# Substitutions in an antibody Fv against a Sphingomonadaceae monooxygenase

A phenylalanine projects from a helix of the target, an antibiotic biosynthesis monooxygenase from Sphingomonadaceae, with both acidic and hydrophobic residues nearby. An antibody Fv is modelled against this surface. All structures and effects described here are computational predictions, and none has been checked by experiment.

Target sequence: MKIVIARAQVISDMREVFVGAAGACVAATRREPGCLAYDMYESLTEPGVFVAVEQWESEVAIDAHFLLPHTAAFLETAARCVTTPPLIEEYEASERRVR

Starting Fv: VH: QVQLVESGGGLVKPGGSLRLSCAASGFTISRHWMNWVRQAPGKGLEWVGRISRESGTITTDHAAPVKGRFAISRDDSENTLYLQMNSLKTEDTAVYYCTTKLRDYIFFLAIFRFVWGQGTMVTVSS VL: DIQMTQSPSSLSASVGDRVTITCRAGQSVGLMLNWYQQKPGKAPKLLIYAANKLQSGVPSRFSGSGSGTDFTLTISSLQREDFATYYCQQFYKPYSFGGGTKVEIK

The two are predicted to dock like this:
């Protein structure tokens, strides 16, 4: 199982544009084969800092996600909304437990 | 520049052994799945095997014809992939390529690069 | 192991012809399919990746289409340098390749 954490700083004037595009991307991504969980969050202490938290069955599911039109549409919009390139971290998880 | 260079090919008798090397530059091999692909003279391309990226557990997969005879490893300090070939057969005669898929980010754009070496020839003959 | 069935195995064509090559996967590979060109004595050259994306430096007469199990490589107007063997390759699971299509001068 793969975990992806992506962090970006959104330009304050672009927040509504970013949130709208992010919501559409979340809805579409949750329907993808191999997507176990996908959502985006804003930091409570750093306004405009957004974090995507993603869980995928495999690396190939992530690759497929990046090839889909809704992902491309979101990334194109997000590029206009951020101050710097996003920090993207990928983790291999051996086990998921629901407590 | 991203590059893969194979070496170590040559003539070997049936039953013999040979170790191929694949030197990488422009990226770190331990961060990617690395593959071996071969092509017999006048034939198509055939996947041989792969080694997983570094993630605590390292796994390898091999095509059925080479399973148990070939072993894939890497040396992270030398940024080099290896294919150990044992119990060689005449049907193992081929050009051997190393290849990988890189998922990279240019700003927000995710791009895939498919990198191939030039190949090294292995001839298994009496 | 995903079987890749490529057709035709060979074809003859003239400069300027439209050429179409097909590839069928034994199970869905989504968009995870590449097309390669290979000339004798050379490593495979990537033409199309992810079903329909043109590799940098490849002429626009090359195009790819399809998804899931059925894929097509099209050369809109064949040139002298396009006489070669073409392979499809899936990268959804451990790699597998089509049998190749040799394009020859008529």
């Amino acid at each position: 199982m793969k975990i992806v954490i992506a962090r970006a700083q959104v330009i304050s004037d672009m927040r509504e544009v970013f949130v709208g595009a992010a919501g559409a991307c979340v809805a579409a991504t949750r329907r993808e084969p191999g997507c176990l969980a996908y959502d985006m969050y804003e930091s409570l202490t750093e306004p405009g800092v957004f974090v995507a938290v993603e869980q995928w069955e495999s690396e190939v599911a992530i690759d497929a996600h990046f090839l889909l039109p809704h992902t491309a549409a979101f990334l194109e919009t997000a590029a206009r909304c951020v101050t710097t390139p996003p920090l993207i971290e990928e983790y291999e998880a051996s086990e998921r437990r629901v407590r | 520049q991203v590059q893969l260079v194979e070496s170590g090919g040559g003539l070997v008798k049936p039953g013999g052994s040979l170790r191929l090397s694949c030197a990488a530059s422009g990226f770190t091999i331990s961060r990617h799945w690395m593959n071996w692909v071969r092509q017999a003279p006048g034939k198509g391309l055939e996947w041989v095997g792969r080694i997983s990226r570094e993630s605590g557990t390292i796994t390898t997969d091999h095509a059925a014809p080479v399973k148990g005879r070939f072993a894939i490893s890497r040396d992270d300090s030398e940024n080099t992939l290896y294919l150990q070939m044992n119990s060689l057969k005449t049907e193992d005669t081929a050009v051997y390529y190393c290849t990988t898929k890189l998922r990279d980010y240019i700003f927000f754009l995710a791009i895939f690069r498919f990198v191939w070496g030039q190949g090294t020839m292995v001839t298994v003959s009496s | 192991d995903i079987q890749m069935t490529q057709s035709p195995s060979s074809l003859s064509a003239s400069v300027g012809d439209r050429v179409t090559i097909t590839c069928r996967a034994g199970q869905s590979v989504g968009l995870m399919l590449n097309w390669y060109q290979q000339k004798p004595g050379k490593a495979p050259k990537l033409l199309i990746y992810a079903a329909n994306k043109l590799q940098s430096g490849v002429p626009s007469r090359f195009s790819g289409s399809g998804s899931g199990t059925d894929f097509t490589l099209t050369i809109s107007s064949l040139q002298r340098e396009d006489f070669a063997t073409y392979y499809c390759q899936q990268f959804y699971k451990p790699y597998s390749f089509g049998g190749g299509t040799k394009v020859e001068i008529k």

Numbering is sequential along each chain, and binder residues are labelled VH or VL. Each round is compared with the parent sequence, the best design up to that point.

## Hydrophobic residues of CDR-H3

Round 1 combines VH Ala110Ile with VH Phe112Lys, and predicted binding is much weaker. In the parent sequence, VH Ala110 rests on target Phe66, while VH Phe112 lies against target Asp63 and Leu67. The variant cannot be placed reliably, so its contacts are unknown. Lysine could in principle pair with the aspartate, but it probably covers the leucine less well than a ring does. The share due to isoleucine cannot be separated, and neither substitution is kept.

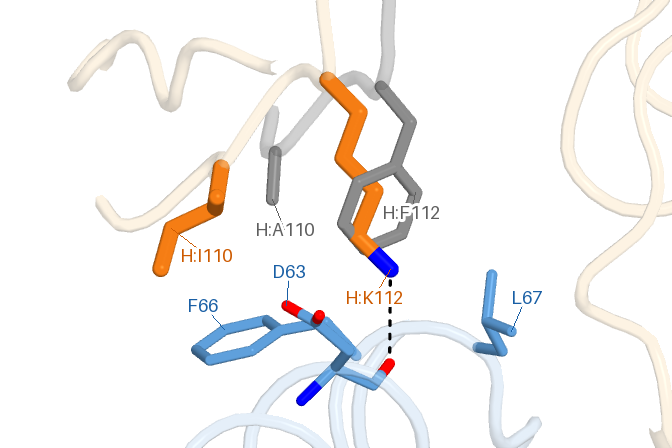
VH Phe112Lys and Ala110Ile beside target Asp63, Phe66 and Leu67, with old side chains in gray, new ones in orange and target residues in blue. In every panel, a dashed line is a polar contact in that particular model; a bond that most other predictions lack is treated as absent in the text.

With VH Phe108Asp and VH Phe112Val, the round 2 variant is expected to be a far weaker binder and is discarded. VH Phe108 normally occupies a hydrophobic patch formed by target Leu75, Ala78, Ala79, Val82 and Pro86. No dependable model of the new complex emerges, but burying a carboxylate there would be costly, and valine offers the helix less surface than phenylalanine.

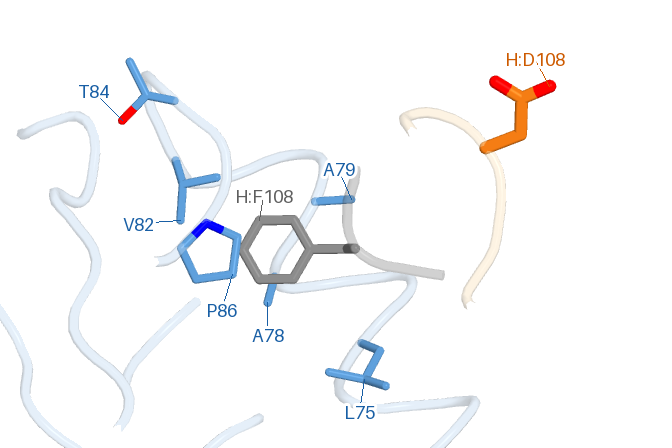
VH Phe108Asp, superposed on the earlier design's pose, with target Leu75, Ala78, Ala79, Val82, Thr84 and Pro86.

Round 3 makes VH Phe112His alone, which weakens predicted binding. The contacts with target Asp63 and Leu67 give way to an uncertain arrangement. Histidine retains a flat ring but is smaller and more polar, suggesting that this position needs a substantial nonpolar surface. Phenylalanine stays.

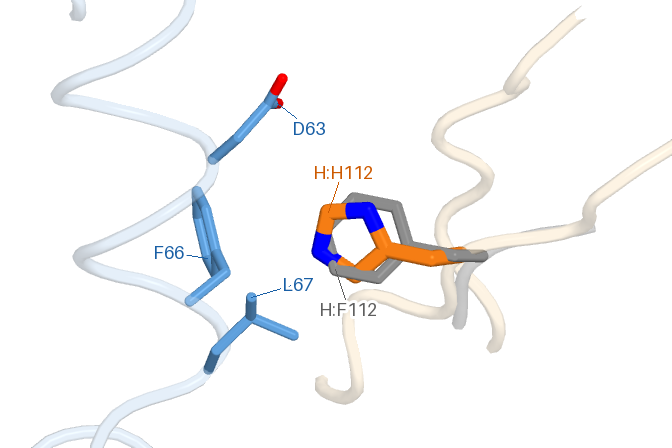
VH Phe112His with target Asp63, Phe66 and Leu67.

## The rim and the charged contacts

VH Ser55Ala and VL Leu31Ser, paired in round 4, leave predicted binding essentially unchanged. In CDR-H2, alanine sits against target Glu92 as serine did, while in CDR-L1 the contact with target Leu67 disappears. Elsewhere, VH Arg53 and Lys101 gain salt bridges to target Glu92 and Glu59, respectively, and VH Arg103 reaches target Ile62. Either the leucine contributes little or these gains offset its loss. The parent sequence is retained.

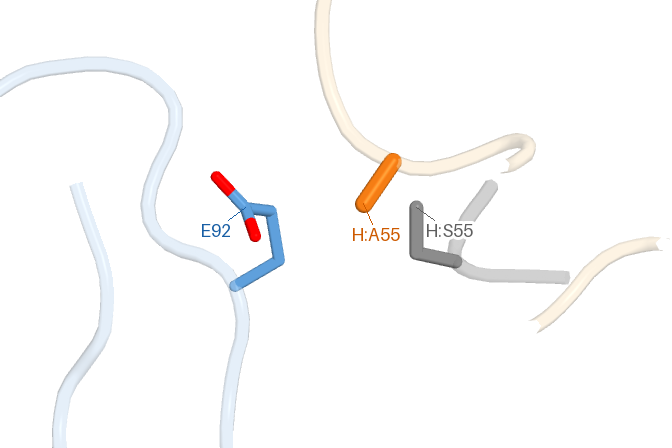
VH Ser55Ala with target Glu92.

In round 5, VH Lys101Glu and VH Tyr105Phe give much weaker predicted binding and are dropped. The original lysine forms a salt bridge with target Asp63, and the tyrosine lies across target Phe66 and Ile88. The variant's position is unresolved. Repulsion between glutamate and aspartate is a likely cause, although loss of the tyrosine hydroxyl may also matter.

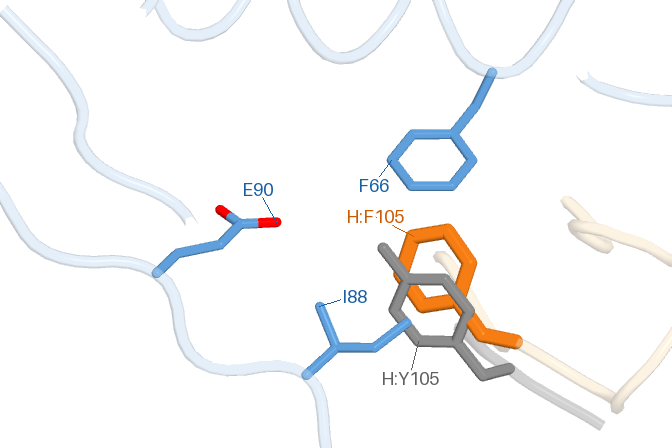
VH Tyr105Phe with target Phe66, Ile88 and Glu90.

Round 6 introduces VH Arg53Ile and VL Ala50Glu, and the result is expected to be a weaker binder. VH Arg53 starts close to the like charge of target Lys2, and VL Ala50, in CDR-L2, touches target Leu67. The new contacts cannot be assigned. Any relief from removing the arginine may be outweighed by placing a charge against leucine, or the arginine may benefit from nearby acidic residues. Neither change is adopted.

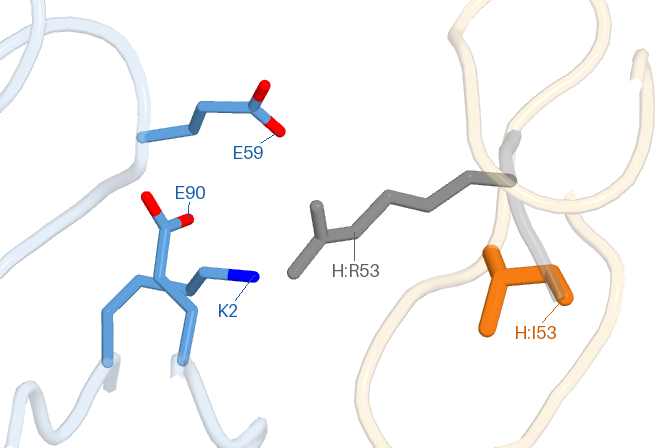
VH Arg53Ile, superposed on the earlier design's pose, with target Lys2, Glu59 and Glu90.

## The central helix

The round 7 pair, VH Ala110Ile and VL Met32Trp, sharply weakens predicted binding and is rejected. In the parent sequence, the alanine meets target Phe66 and the flexible CDR-L1 methionine fits along target Val60, Asp63 and Ala64. Both replacements add bulk, so crowding against the helix is plausible, but there is no trustworthy structure to confirm it.

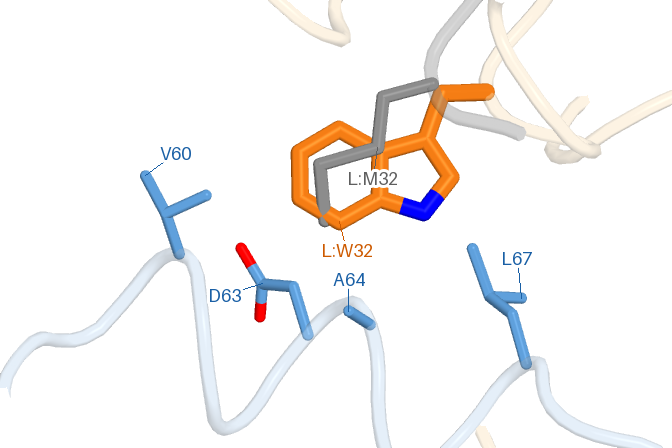
VL Met32Trp with target Val60, Asp63, Ala64 and Leu67.

Round 8 tests VH Arg103Trp with VL Ala50Val; predicted binding is far weaker. The CDR-H3 arginine bridges target Asp63 and Glu90 while leaning on target Phe66. Tryptophan might supply packing but cannot form those salt bridges, and valine adds bulk where alanine meets target Leu67. The variant settles into no clear binding mode and is set aside.

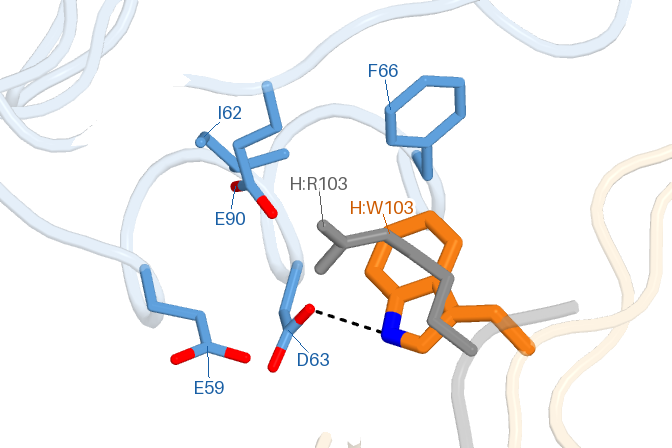
VH Arg103Trp with target Glu59, Ile62, Asp63, Phe66 and Glu90.

Carrying VH Arg103Gln and VL Tyr92Phe, the round 9 design is also expected to be a much weaker binder. Its geometry is uncertain, but phenylalanine preserves the CDR-L3 ring that contacts target Val60, whereas glutamine removes the charge serving target Asp63 and Glu90. Rounds 8 and 9 together suggest that this charge matters, though neither isolates it. The parent sequence stands.

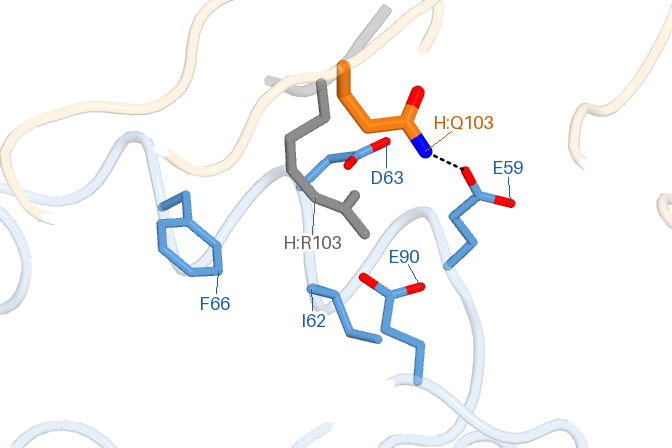
VH Arg103Gln with target Glu59, Ile62, Asp63, Phe66 and Glu90.

Round 10 tests VL Leu31Lys with VL Phe91Trp, and predicted binding is stronger. In CDR-L3, phenylalanine only grazes target Val60 and Leu67, whereas tryptophan lies against target Asp63 and Leu67. The lysine gives up leucine's contact with target Leu67 and finds no lasting partner, so the larger ring is the likelier contributor, although it is not tested alone. VH Lys101 and Arg103 gain the same contacts as in round 4, where they brought no net benefit. Both substitutions enter the parent sequence.

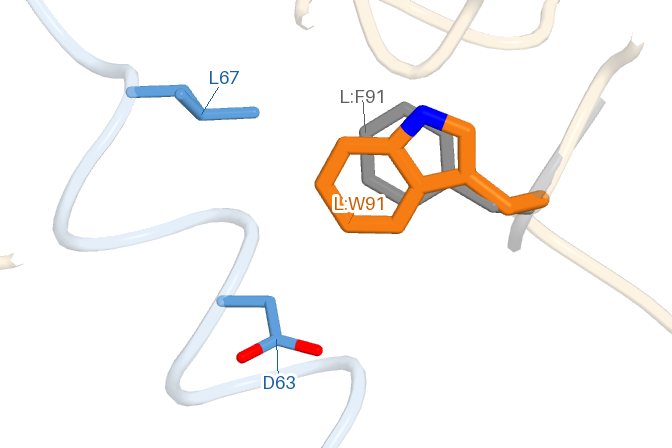
VL Phe91Trp with target Asp63 and Leu67.

VH Phe112Tyr and VL Met32Tyr follow in round 11, making predicted binding much weaker. The phenylalanine now touches target Asp63, Phe66 and Leu67, and the methionine touches target Val60, Asp63, Ala64 and Leu67. Neither tyrosine can be located with confidence. This closely packed region may lack room for an added hydroxyl or for a rigid ring in place of methionine. Neither is carried forward.

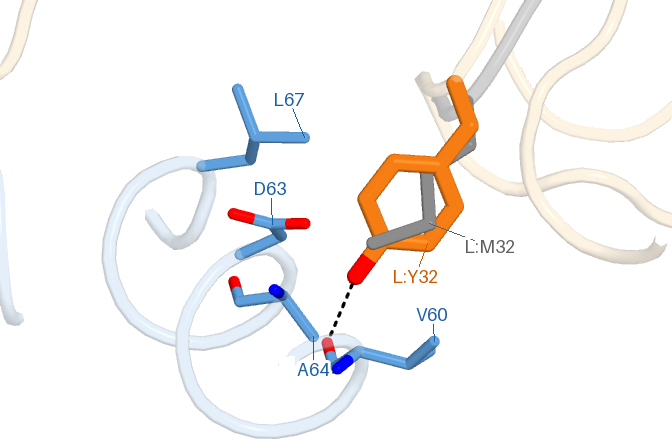
VL Met32Tyr with target Val60, Asp63, Ala64 and Leu67.

## The VH loops and the terminal strands

Round 12 combines VH Ser55Asp with VH Ala110Val, giving what is expected to be a stronger binder. Aspartate keeps serine's contact with target Glu92, despite their like charges, and adds a salt bridge to target Lys2. VH Arg53 also gains one to target Glu90. Valine rests on target Phe66 as alanine did, perhaps filling the space more fully. Either substitution could account for the gain, and both are kept. The position evidently accepts some extra bulk, so the earlier losses with isoleucine may reflect its greater size or its accompanying substitutions.

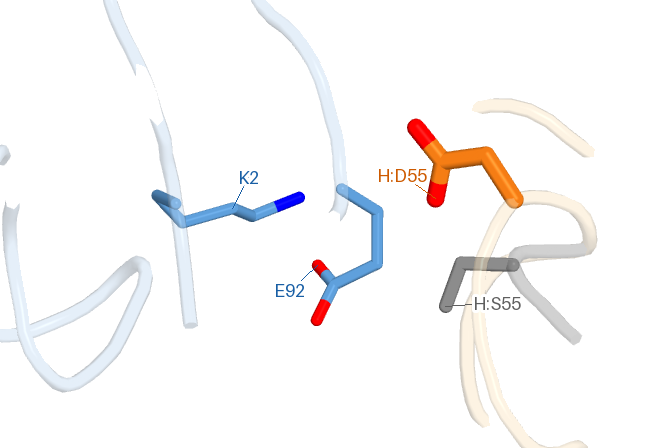
VH Ser55Asp with target Lys2 and Glu92, the old binder superposed on the new pose.

In round 13, VH Arg31Ser alone strengthens predicted binding and joins the parent sequence. Neither residue at this CDR-H1 position holds a stable contact with the target, so direct contacts do not explain the result. Elsewhere, VH Asp55 gains a hydrogen bond to the backbone of target Met1, and its own backbone bonds to target Glu92. VH Arg53 loses its unfavorable proximity to target Lys2, along with salt bridges to target Glu59 and Glu90. The benefit may come indirectly, through an adjustment of CDR-H2.

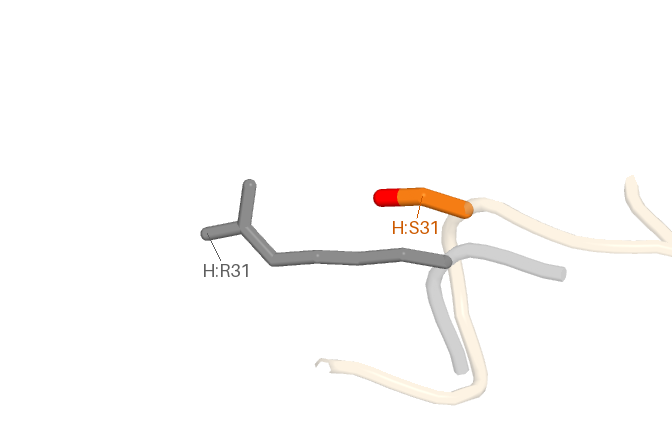
VH Arg31Ser, with no target residue near enough to be drawn.

The round 14 variant, VH Glu54Lys, is expected to be a weaker binder and is not retained. The CDR-H2 glutamate only brushes target Glu92, and lysine makes no persistent contact. VH Asp55 trades its new hydrogen bonds for a salt bridge with target Lys2. VH Arg53 again approaches that lysine and pairs with target Glu59. The charge reversal therefore seems to act through neighboring residues.

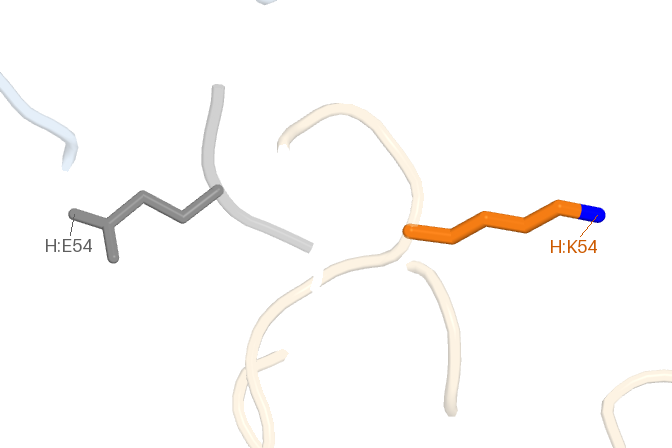
VH Glu54Lys, the old binder superposed on the new pose, with no target residue near enough to be drawn.

With VH Gly56Leu and VL Lys31Arg in round 15, predicted binding is weaker. Glycine lies at the edge of contact with target Glu92, Ala93 and Ser94, and leucine settles against the last of these. Arginine replaces lysine's glancing contact with a hydrogen bond to the backbone of target Leu67. However, VH Asp55 again loses its hydrogen bonds, and VH Arg53 returns toward target Lys2 while regaining salt bridges to target Glu59 and Glu90. Glycine may allow a loop shape worth more than the added contacts. Both substitutions are dropped.

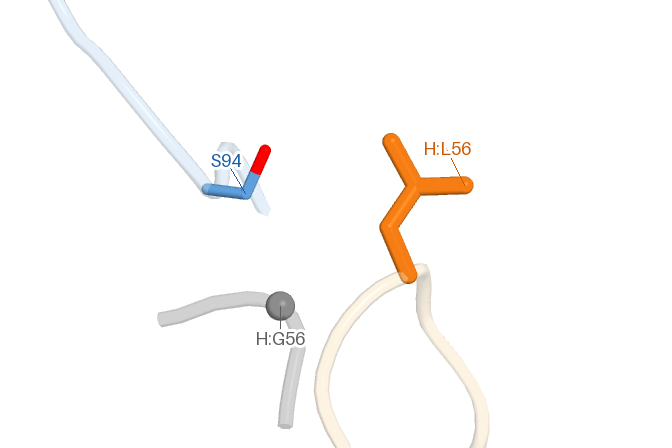
VH Gly56Leu with target Ser94.

## The whole interface

The best design is that of round 13, which carries VH Arg31Ser, Ser55Asp and Ala110Val together with VL Leu31Lys and Phe91Trp. Its interface is modelled with confidence, and it is expected to be a much stronger binder than the starting Fv.

Final Fv: VH: QVQLVESGGGLVKPGGSLRLSCAASGFTISSHWMNWVRQAPGKGLEWVGRISREDGTITTDHAAPVKGRFAISRDDSENTLYLQMNSLKTEDTAVYYCTTKLRDYIFFLVIFRFVWGQGTMVTVSS VL: DIQMTQSPSSLSASVGDRVTITCRAGQSVGKMLNWYQQKPGKAPKLLIYAANKLQSGVPSRFSGSGSGTDFTLTISSLQREDFATYYCQQWYKPYSFGGGTKVEIK

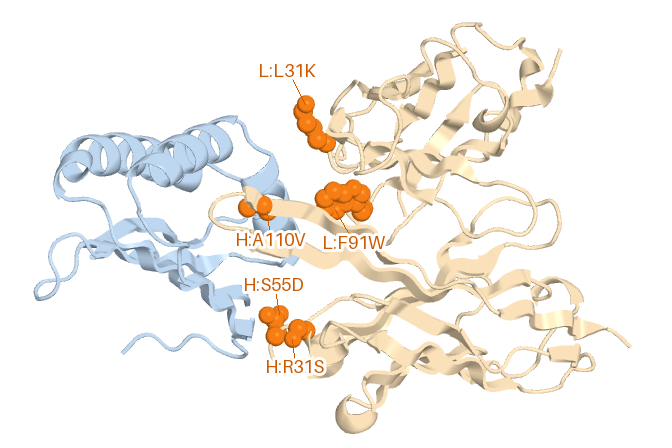
The final complex, with the target in pale blue, the binder in pale orange and side chains that differ from the start as orange spheres.

The predictions favor a binder with nonpolar packing around a positively charged center. VH Phe107 and Phe108 cover the target's hydrophobic patch around Ala79 and Val82, and VH Tyr105 and Val110 meet target Phe66. VH Phe112 joins a flexible VL Met32, a small VL Ala50 and a broad VL Trp91 around target Leu67. VH Lys101 and Arg103 pair with target Glu59 and Asp63, and the arginine also reaches target Glu90. At the rim, the models prefer VH Ser31, Glu54 and Gly56 alongside a hydrogen-bonding VH Asp55.

The predictions argue against polar replacements for VH Phe108 or Phe112, loss of positive charge at VH 101 or 103, aromatic bulk at VL 32 and lysine at VH 54, although much of this evidence comes from paired substitutions. Extra contacts at the rim appear unhelpful when they cost the hydrogen bonds of CDR-H2.